Designing a nanobody against an archaeal DUF91 protein

An arginine sits on a loop between a helix and a strand in our target, an archaeal DUF91 domain-containing protein, and the starting nanobody is modelled against this stretch. All structures here are computed, and each mutation's effect is read from a model's rating of the interface, not measured.

Target sequence: MAERRYIVRYPHMGPEESRIWHKFLAMTSLRFIRIEYDVRVGTGFIPKWLEEEYKTKLELYNKGLISRKELELTEATIKSVSALTKLRIDAVGETEREIWIFEVKPRAGRSALGQLESYYFWFIRQRRPTKPVRLACVCYEVDPNLEPIFASKGIRIFKVPK

Starting nanobody: QVQLVESGGGLVQPGGSLRLSCAASGSGGIVLKRGWYRQAPGKQRELVAHINVYGYTNYADSVKGRFTISRDNAKNTVYLQMNSLKPEDTAVYYCNEYVLKLNPSSGSISTVYDSWGQGTQVTVSS

The two are predicted to dock like this:
């Protein structure tokens, strides 16, 4: 790839995050076999008006006043809307021995910490992986106040050069 | 799609030098790293050296200071200069590419895989 002709863009990543991620993939000793981007975890949520619509439609269905297909349309809408409010993991990389959950940020700070812990909670419960799961942030730099906290929680920091 | 062709192996006396070449033809994705692994009889295949797309190099401890990886982008070729060879360097040397293939239809998944050459024998013996 010519350096100025192609910029690799990764799903759900902006240009700077894509640059960080691309450098990481080129430099890391980790041997990934597959990488999944924009991994949705959690339950999501729906607005109250849609909850009430479903309650009404379910009641009408139970009374025989609307069809099963009509109820299913509202159920499909709920599924779609809740997916939009799920948590979104930047990247999940699988090696032969482990699964890694990644957050990509120019600077690893408080938000990366909270995001990674939230991702881990739901990923374990929903995906039920058989390999150990590791957490990491890929970044240019880390907030020195948070570095001991990342370490104490076993969260790996992968720094890449600017 | 990608074919990797090694050359430059052979028999050499201890303390001698060899230069391995690996020419790549075709393209199947974004080549993140290029380099060399080796496998001695009865041992696992191990990294010798690689050079990434940004030009950074990495060497096994056992070869640092003796081996040098380089590349010629115009010829799509990577080289391994091996100096001060020891009997312990005797192995089949494999050219390797670590490739990222983005799936245009999927968008959310990429495959990362190794491509391997056939191997070239290096024997260091008096």
């Amino acid at each position: 790839m010519a350096e100025r002709r192609y910029i690799v863009r990764y799903p759900h990543m902006g240009p700077e995050e894509s640059r960080i991620w691309h450098k990481f993939l080129a430099m890391t000793s980790l041997r990934f076999i597959r990488i999944e981007y924009d991994v949705r975890v959690g339950t999501g949520f729906i607005p109250k008006w849609l909850e009430e619509e479903y309650k009404t439609k379910l009641e009408l269905y139970n009374k025989g006043l609307i069809s099963r297909k009509e109820l299913e349309l509202t159920e499909a809408t709920i599924k779609s809307v809740s997916a939009l409010t799920k948590l979104r993991i930047d990247a999940v990389g699988e090696t032969e021995r482990e699964i890694w959950i990644f957050e990509v940020k120019p600077r690893a700070g408080r938000s990366a910490l909270g995001q990674l812990e939230s991702y881990y909670f739901w990923f374990i419960r929903q995906r039920r992986p058989t390999k150990p799961v590791r957490l990491a942030c890929v970044c240019y730099e880390v907030d020195p106040n948070l570095e001991p906290i990342f370490a104490s929680k076993g969260i790996r920091i992968f720094k890449v050069p600017k | 799609q990608v074919q990797l062709v090694e050359s430059g192996g052979g028999l050499v006396q201890p303390g001698g030098s060899l230069r391995l070449s690996c020419a790549a033809s075709g393209s199947g994705g974004i080549v993140l790293k290029r380099g060399w692994y080796r496998q001695a009889p009865g041992k696992q295949r191990e990294l010798v050296a690689h050079i990434n797309v940004y030009g950074y190099t990495n060497y096994a401890d056992s070869v640092k200071g003796r081996f040098t990886i380089s590349r010629d982008n115009a010829k799509n070729t990577v080289y391994l200069q091996m100096n001060s060879l020891k009997p312990e360097d005797t192995a089949v040397y494999y050219c390797n590419e670590y490739v990222l293939k983005l799936n245009p239809s999927s968008g959310s998944i990429s495959t990362v895989y190794d491509s391997w050459g056939q191997g070239t024998q290096v024997t260091v013996s008096s």

Numbering is sequential along each chain, with no antibody scheme. The arginine is target R31, and the nanobody's CDR3 makes backbone hydrogen bonds along the neighboring strand, target I33 to Y37. Every mutation is in the nanobody, and each mutant is built on and compared with the baseline, the leading design at that point.

What happens with N52M in CDR2 and D114E in CDR3? Prediction: the pair is tolerated, with no real change, and the baseline stays. M52 still touches target A26 but cannot make asparagine's hydrogen bond to its backbone. E114 keeps the negative charge and the salt bridge to target R31. The pose shifts, trading some contacts for others.

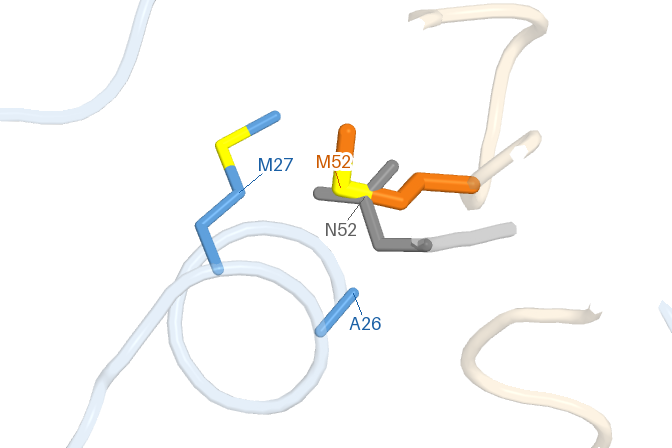
N52M beside target A26 and M27, with the old side chain gray, the new one orange and target residues blue. The close-ups each come from a single predicted structure, whose polar contacts are dashed; the text counts only contacts that most of the models share.

How does the design respond to I30T in CDR1 and S108A in CDR3? Prediction: a loss, so neither is kept. I30 rested against target V8, and S108 shared a backbone hydrogen bond with target Y37. The model cannot place this mutant reliably. Polar threonine may suit valine less well than isoleucine does, but either mutation could be responsible.

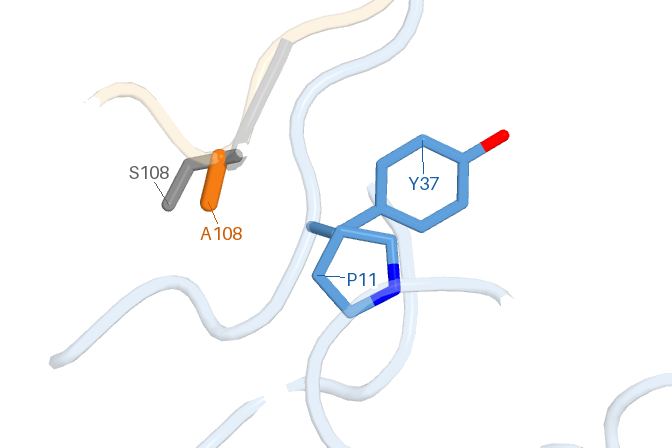
S108A with target P11 and Y37.

What about S105G and V112F, both in CDR3? Prediction: a large gain, and this becomes the baseline. Position 105 has no lasting contact before or after. V112 lay against target F32 and I35; F112 keeps both and reaches L25 on the helix, though valine's backbone bond to target I33 drops out. The ring plausibly fills this hydrophobic patch better, but glycine may also contribute.

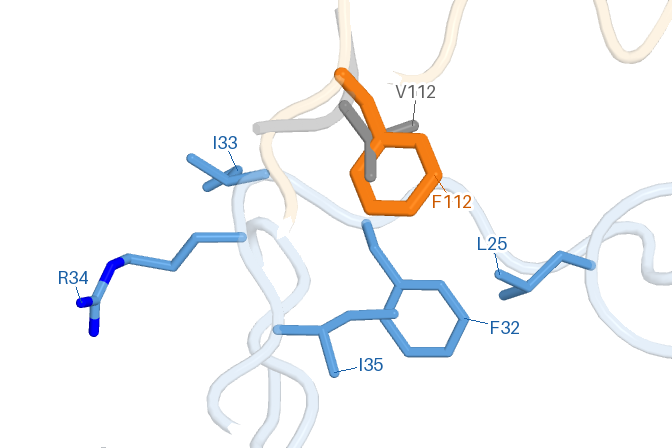
V112F among target L25, F32, I33, R34 and I35.

What follows from Y56T in CDR2 with I109S and S110W in CDR3? Prediction: the mutant is far inferior by the score and is dropped. Y56 covered target M27 and P161, I109 touched target E36, and S110 hydrogen-bonded to target I35 and Y37. No trustworthy pose emerges. Lost nonpolar surface or crowding by tryptophan could explain it.

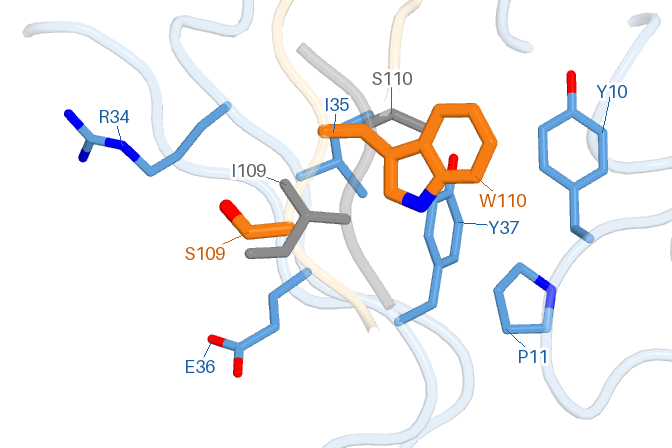
S110W and I109S near target Y10, P11 and R34 to Y37.

How do I30L in CDR1, Y54N in CDR2 and I109P in CDR3 fare? Prediction: they are computed to be strongly unfavorable, and the baseline stands. I30 met target Y6 and V8, Y54 lay across target H22, K23 and A26, and I109 met target E36. The new arrangement is uncertain. Asparagine offers the helix less surface, and proline could distort the CDR3 backbone.

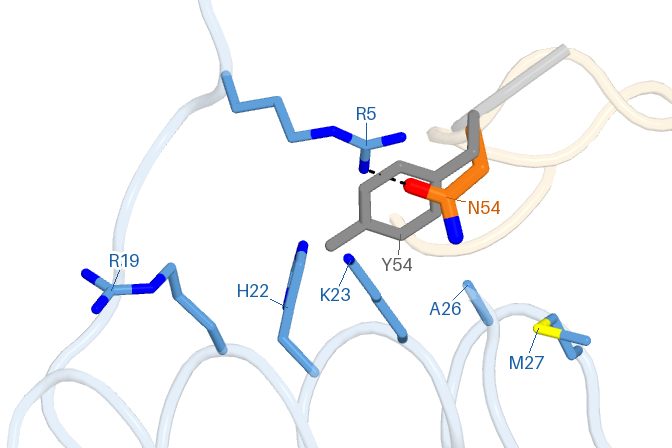
Y54N with target R5, R19, H22, K23, A26 and M27.

What is the effect of Y56S in CDR2 with Y98I and T111L in CDR3? Prediction: the mutant is much less likely to bind, by the model, and is set aside. Position 56 lets go of target M27 and P161, and position 98 of target R31. L111 leans on target R34, which threonine only grazed, but that apparently cannot replace the tyrosine rings.

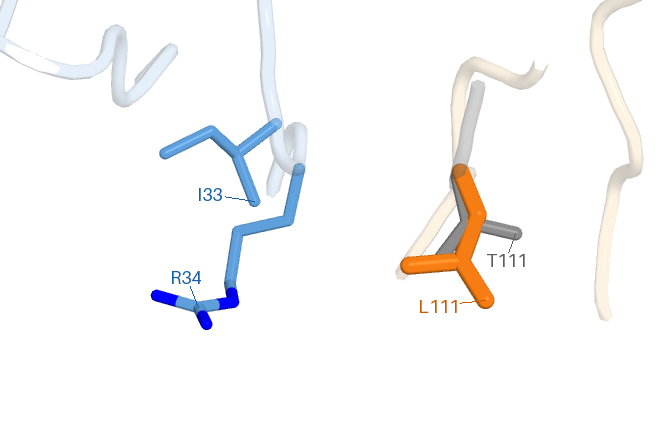
T111L beside target I33 and R34.

And if the mutations are Y56A and Y98R? Prediction: a large loss, leaving the baseline unchanged. The rings that met target M27, P161 and R31 are gone, and the model finds no dependable placement. Arginine at 98 would bring positive charge toward target R31, so repulsion may add to the cost.

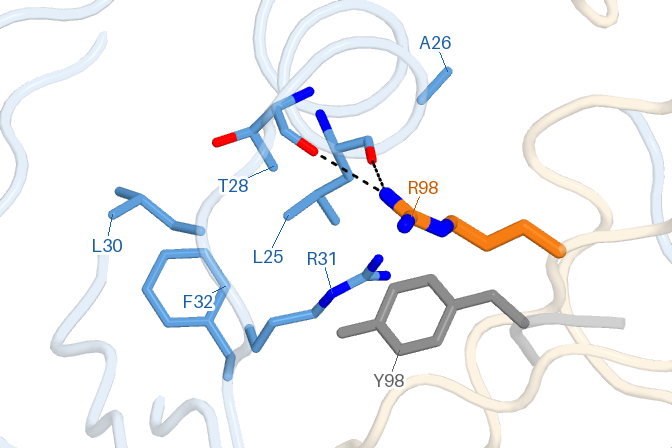
Y98R near target L25, A26, T28, L30, R31 and F32.

What does Y98R do alongside F112L? Prediction: the pair is predicted to be highly damaging and is discarded. R98 hydrogen-bonds to the backbone of target L30 but sits near the like charge of R31, where tyrosine had nestled. L112 retains target F32 and loses L25 and I35. CDR2 contacts also slip. Repulsion and poorer hydrophobic filling are both plausible causes.

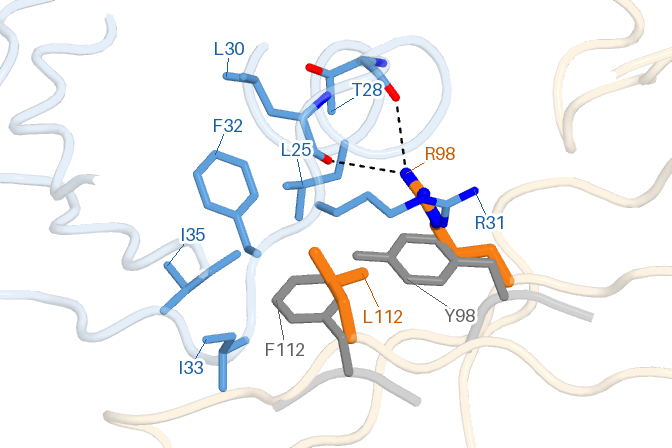
F112L and Y98R with target L25, T28, L30 to I33 and I35.

How does CDR3 take S108K, I109V and S110N? Prediction: the mutant is inferior by the score and is not kept. K108 gives up serine's contacts with target P11 and H12 and forms a salt bridge to target D38, though close to positive R40. V109 adds target R34 to E36, and N110 preserves serine's bonds. Elsewhere, nanobody L102 leaves target Y10 and nanobody N52 loses its hydrogen bond. A new salt bridge need not improve the whole interface.

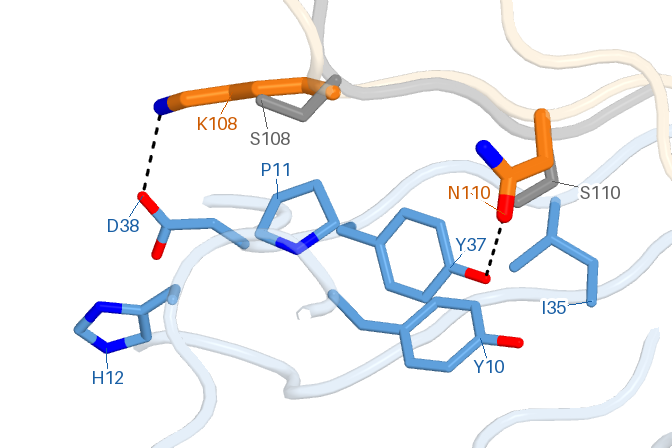
S108K and S110N near target Y10, P11, H12, I35, Y37 and D38.

What comes of pairing Y54N with Y98H? Prediction: this is computed to be very unfavorable, so the baseline remains. Y54 spanned target H22, K23 and A26, while Y98 lay against target R31. The mutant has no reliable pose. Smaller polar side chains may cover these surfaces poorly, though the two effects cannot be separated.

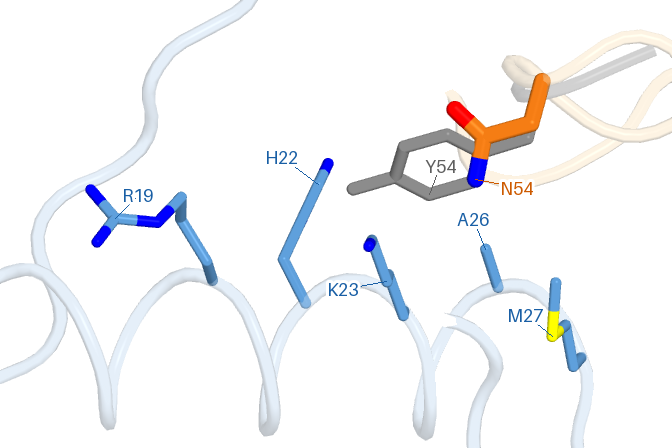
Y54N overlaid on the baseline pose, with target R19, H22, K23, A26 and M27.

Where do L102V, S110V and F112L in CDR3 lead? Prediction: to a loss, and none is carried forward. V102 no longer reaches target Y10, and nanobody L100 loses it too. V110 trades serine's hydrogen bond to target Y37 for nonpolar contact. L112 touches the target strand and F32 but misses L25. Shorter side chains at 102 and 112 may leave the interface underfilled.

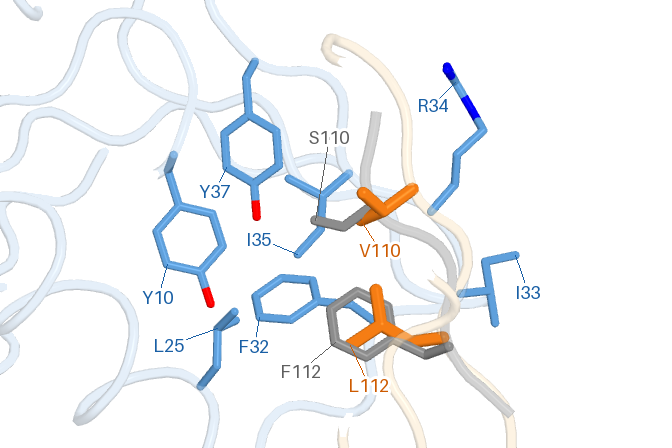
F112L and S110V with target Y10, L25, F32 to I35 and Y37.

What about S106N and S108G in CDR3? Prediction: the pair is predicted to be advantageous and enters the baseline. Position 106 stays clear of the target. G108 keeps the backbone bond to target Y37 but sheds serine's contacts with P11 and H12, and nanobody F112 loses target L25. The contacts do not explain the gain; glycine may let the loop turn more easily.

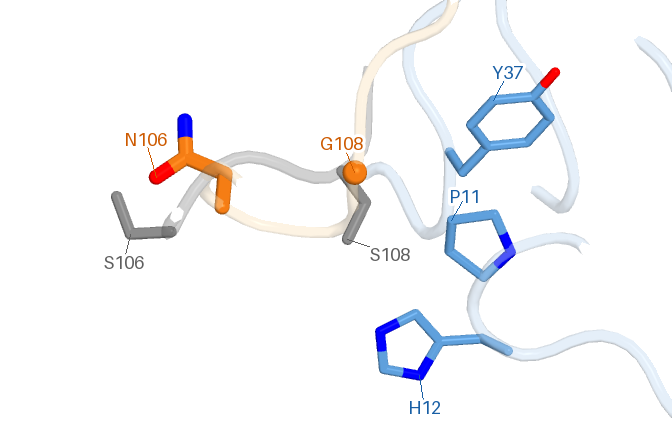
S108G and S106N with target P11, H12 and Y37.

How do L100F, L102F and S110A change CDR3's fit? Prediction: the mutant is superior by the score and becomes the baseline. F100 keeps target Y10, while F102 spreads from target P11 onto Y10 and Y37. A110 loses serine's side-chain bond to target Y37 but retains the backbone bond to I35. Nanobody F112 regains target L25. Rings gathering against the target's tyrosines and proline may explain the gain, though no mutation is tested alone.

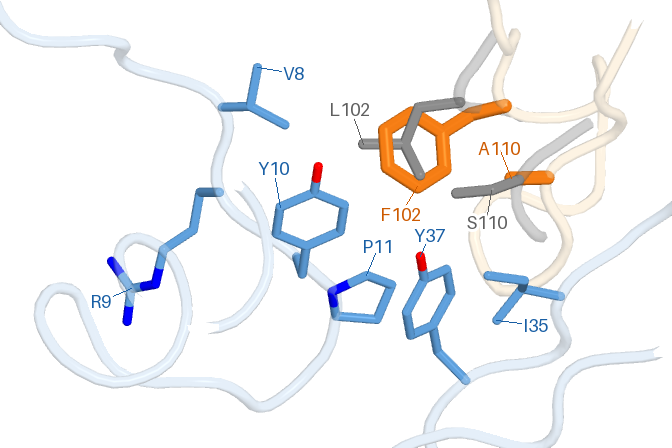
L102F and S110A near target V8 to P11, I35 and Y37.

What results from F112D and D114Y in CDR3? Prediction: a large loss, and the baseline holds. F112 lay among target L25 and F32 to I35, and D114 paired with target R31. The model cannot settle on a pose. Putting charge into a hydrophobic patch and removing a salt bridge could each be costly.

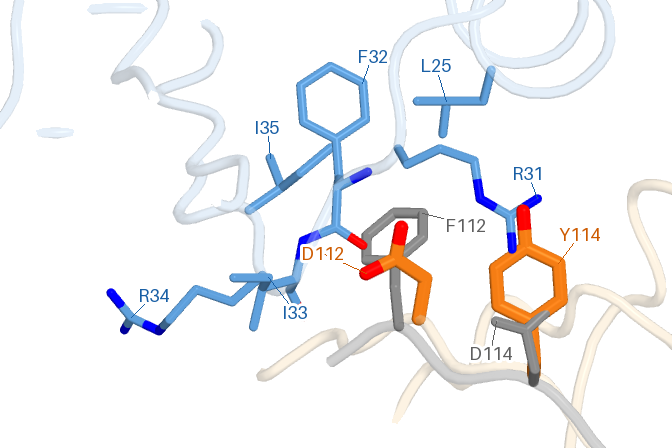
F112D and D114Y overlaid on the baseline pose, with target L25 and R31 to I35.

How do V53I and Y54V in CDR2 compare? Prediction: the mutant is far less likely to bind, by the model, and is dropped. V53 touched and hydrogen-bonded to target Y6, while Y54 stretched over target Y6, H22, K23, A26 and M27. The new placement is unresolved. Valine is probably too small to stand in for that ring, although isoleucine may share the blame.

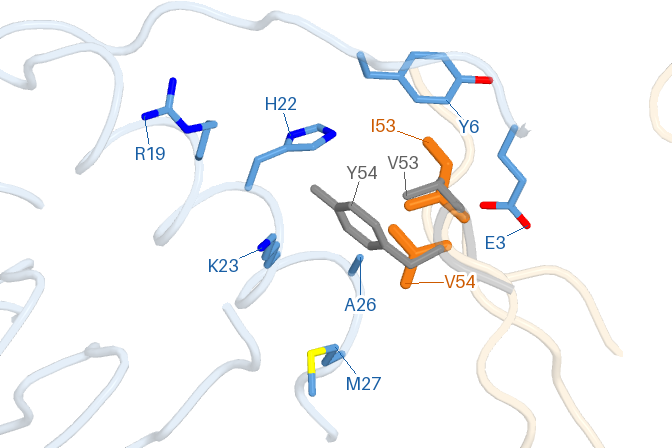
Y54V and V53I with target E3, Y6, R19, H22, K23, A26 and M27.

The best design overall carries L100F, L102F, S105G, S106N, S108G, S110A and V112F, all in CDR3. It is far superior to the start by the score, with a confidently modelled interface.

Final nanobody: QVQLVESGGGLVQPGGSLRLSCAASGSGGIVLKRGWYRQAPGKQRELVAHINVYGYTNYADSVKGRFTISRDNAKNTVYLQMNSLKPEDTAVYYCNEYVFKFNPGNGGIATFYDSWGQGTQVTVSS

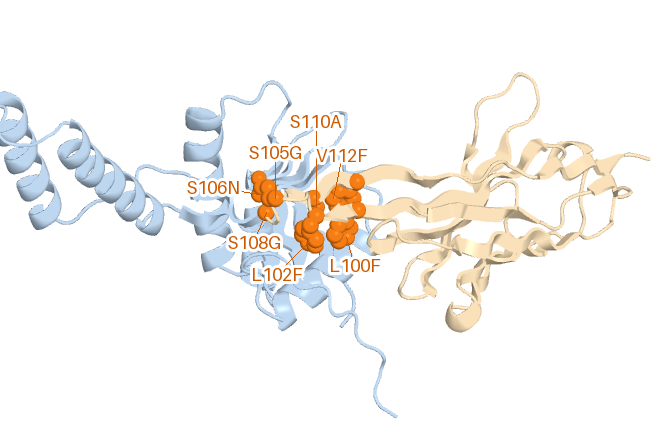
The final complex, with the target pale blue, the nanobody pale orange and side chains that differ from the start as orange spheres.

What does this target want? The predictions favor aromatic side chains on the nanobody: F112 against target L25, F32 and I35, F100 and F102 around target Y10, and Y54 and Y56 on the helix. Target R31 appears suited by the ring of Y98 and an acidic residue at 114. Along the target strand, the favored design relies on backbone hydrogen bonds from 108, 110 and 112, with glycine and alanine at the first two.

The predictions disfavor mutants that shrink the rings at 54, 56, 98 or 112, add positive charge beside target R31, put charge at 112, or place tryptophan at 110 or proline at 109. Because mutations always came in groups, these preferences are inferences, and real binding remains untested.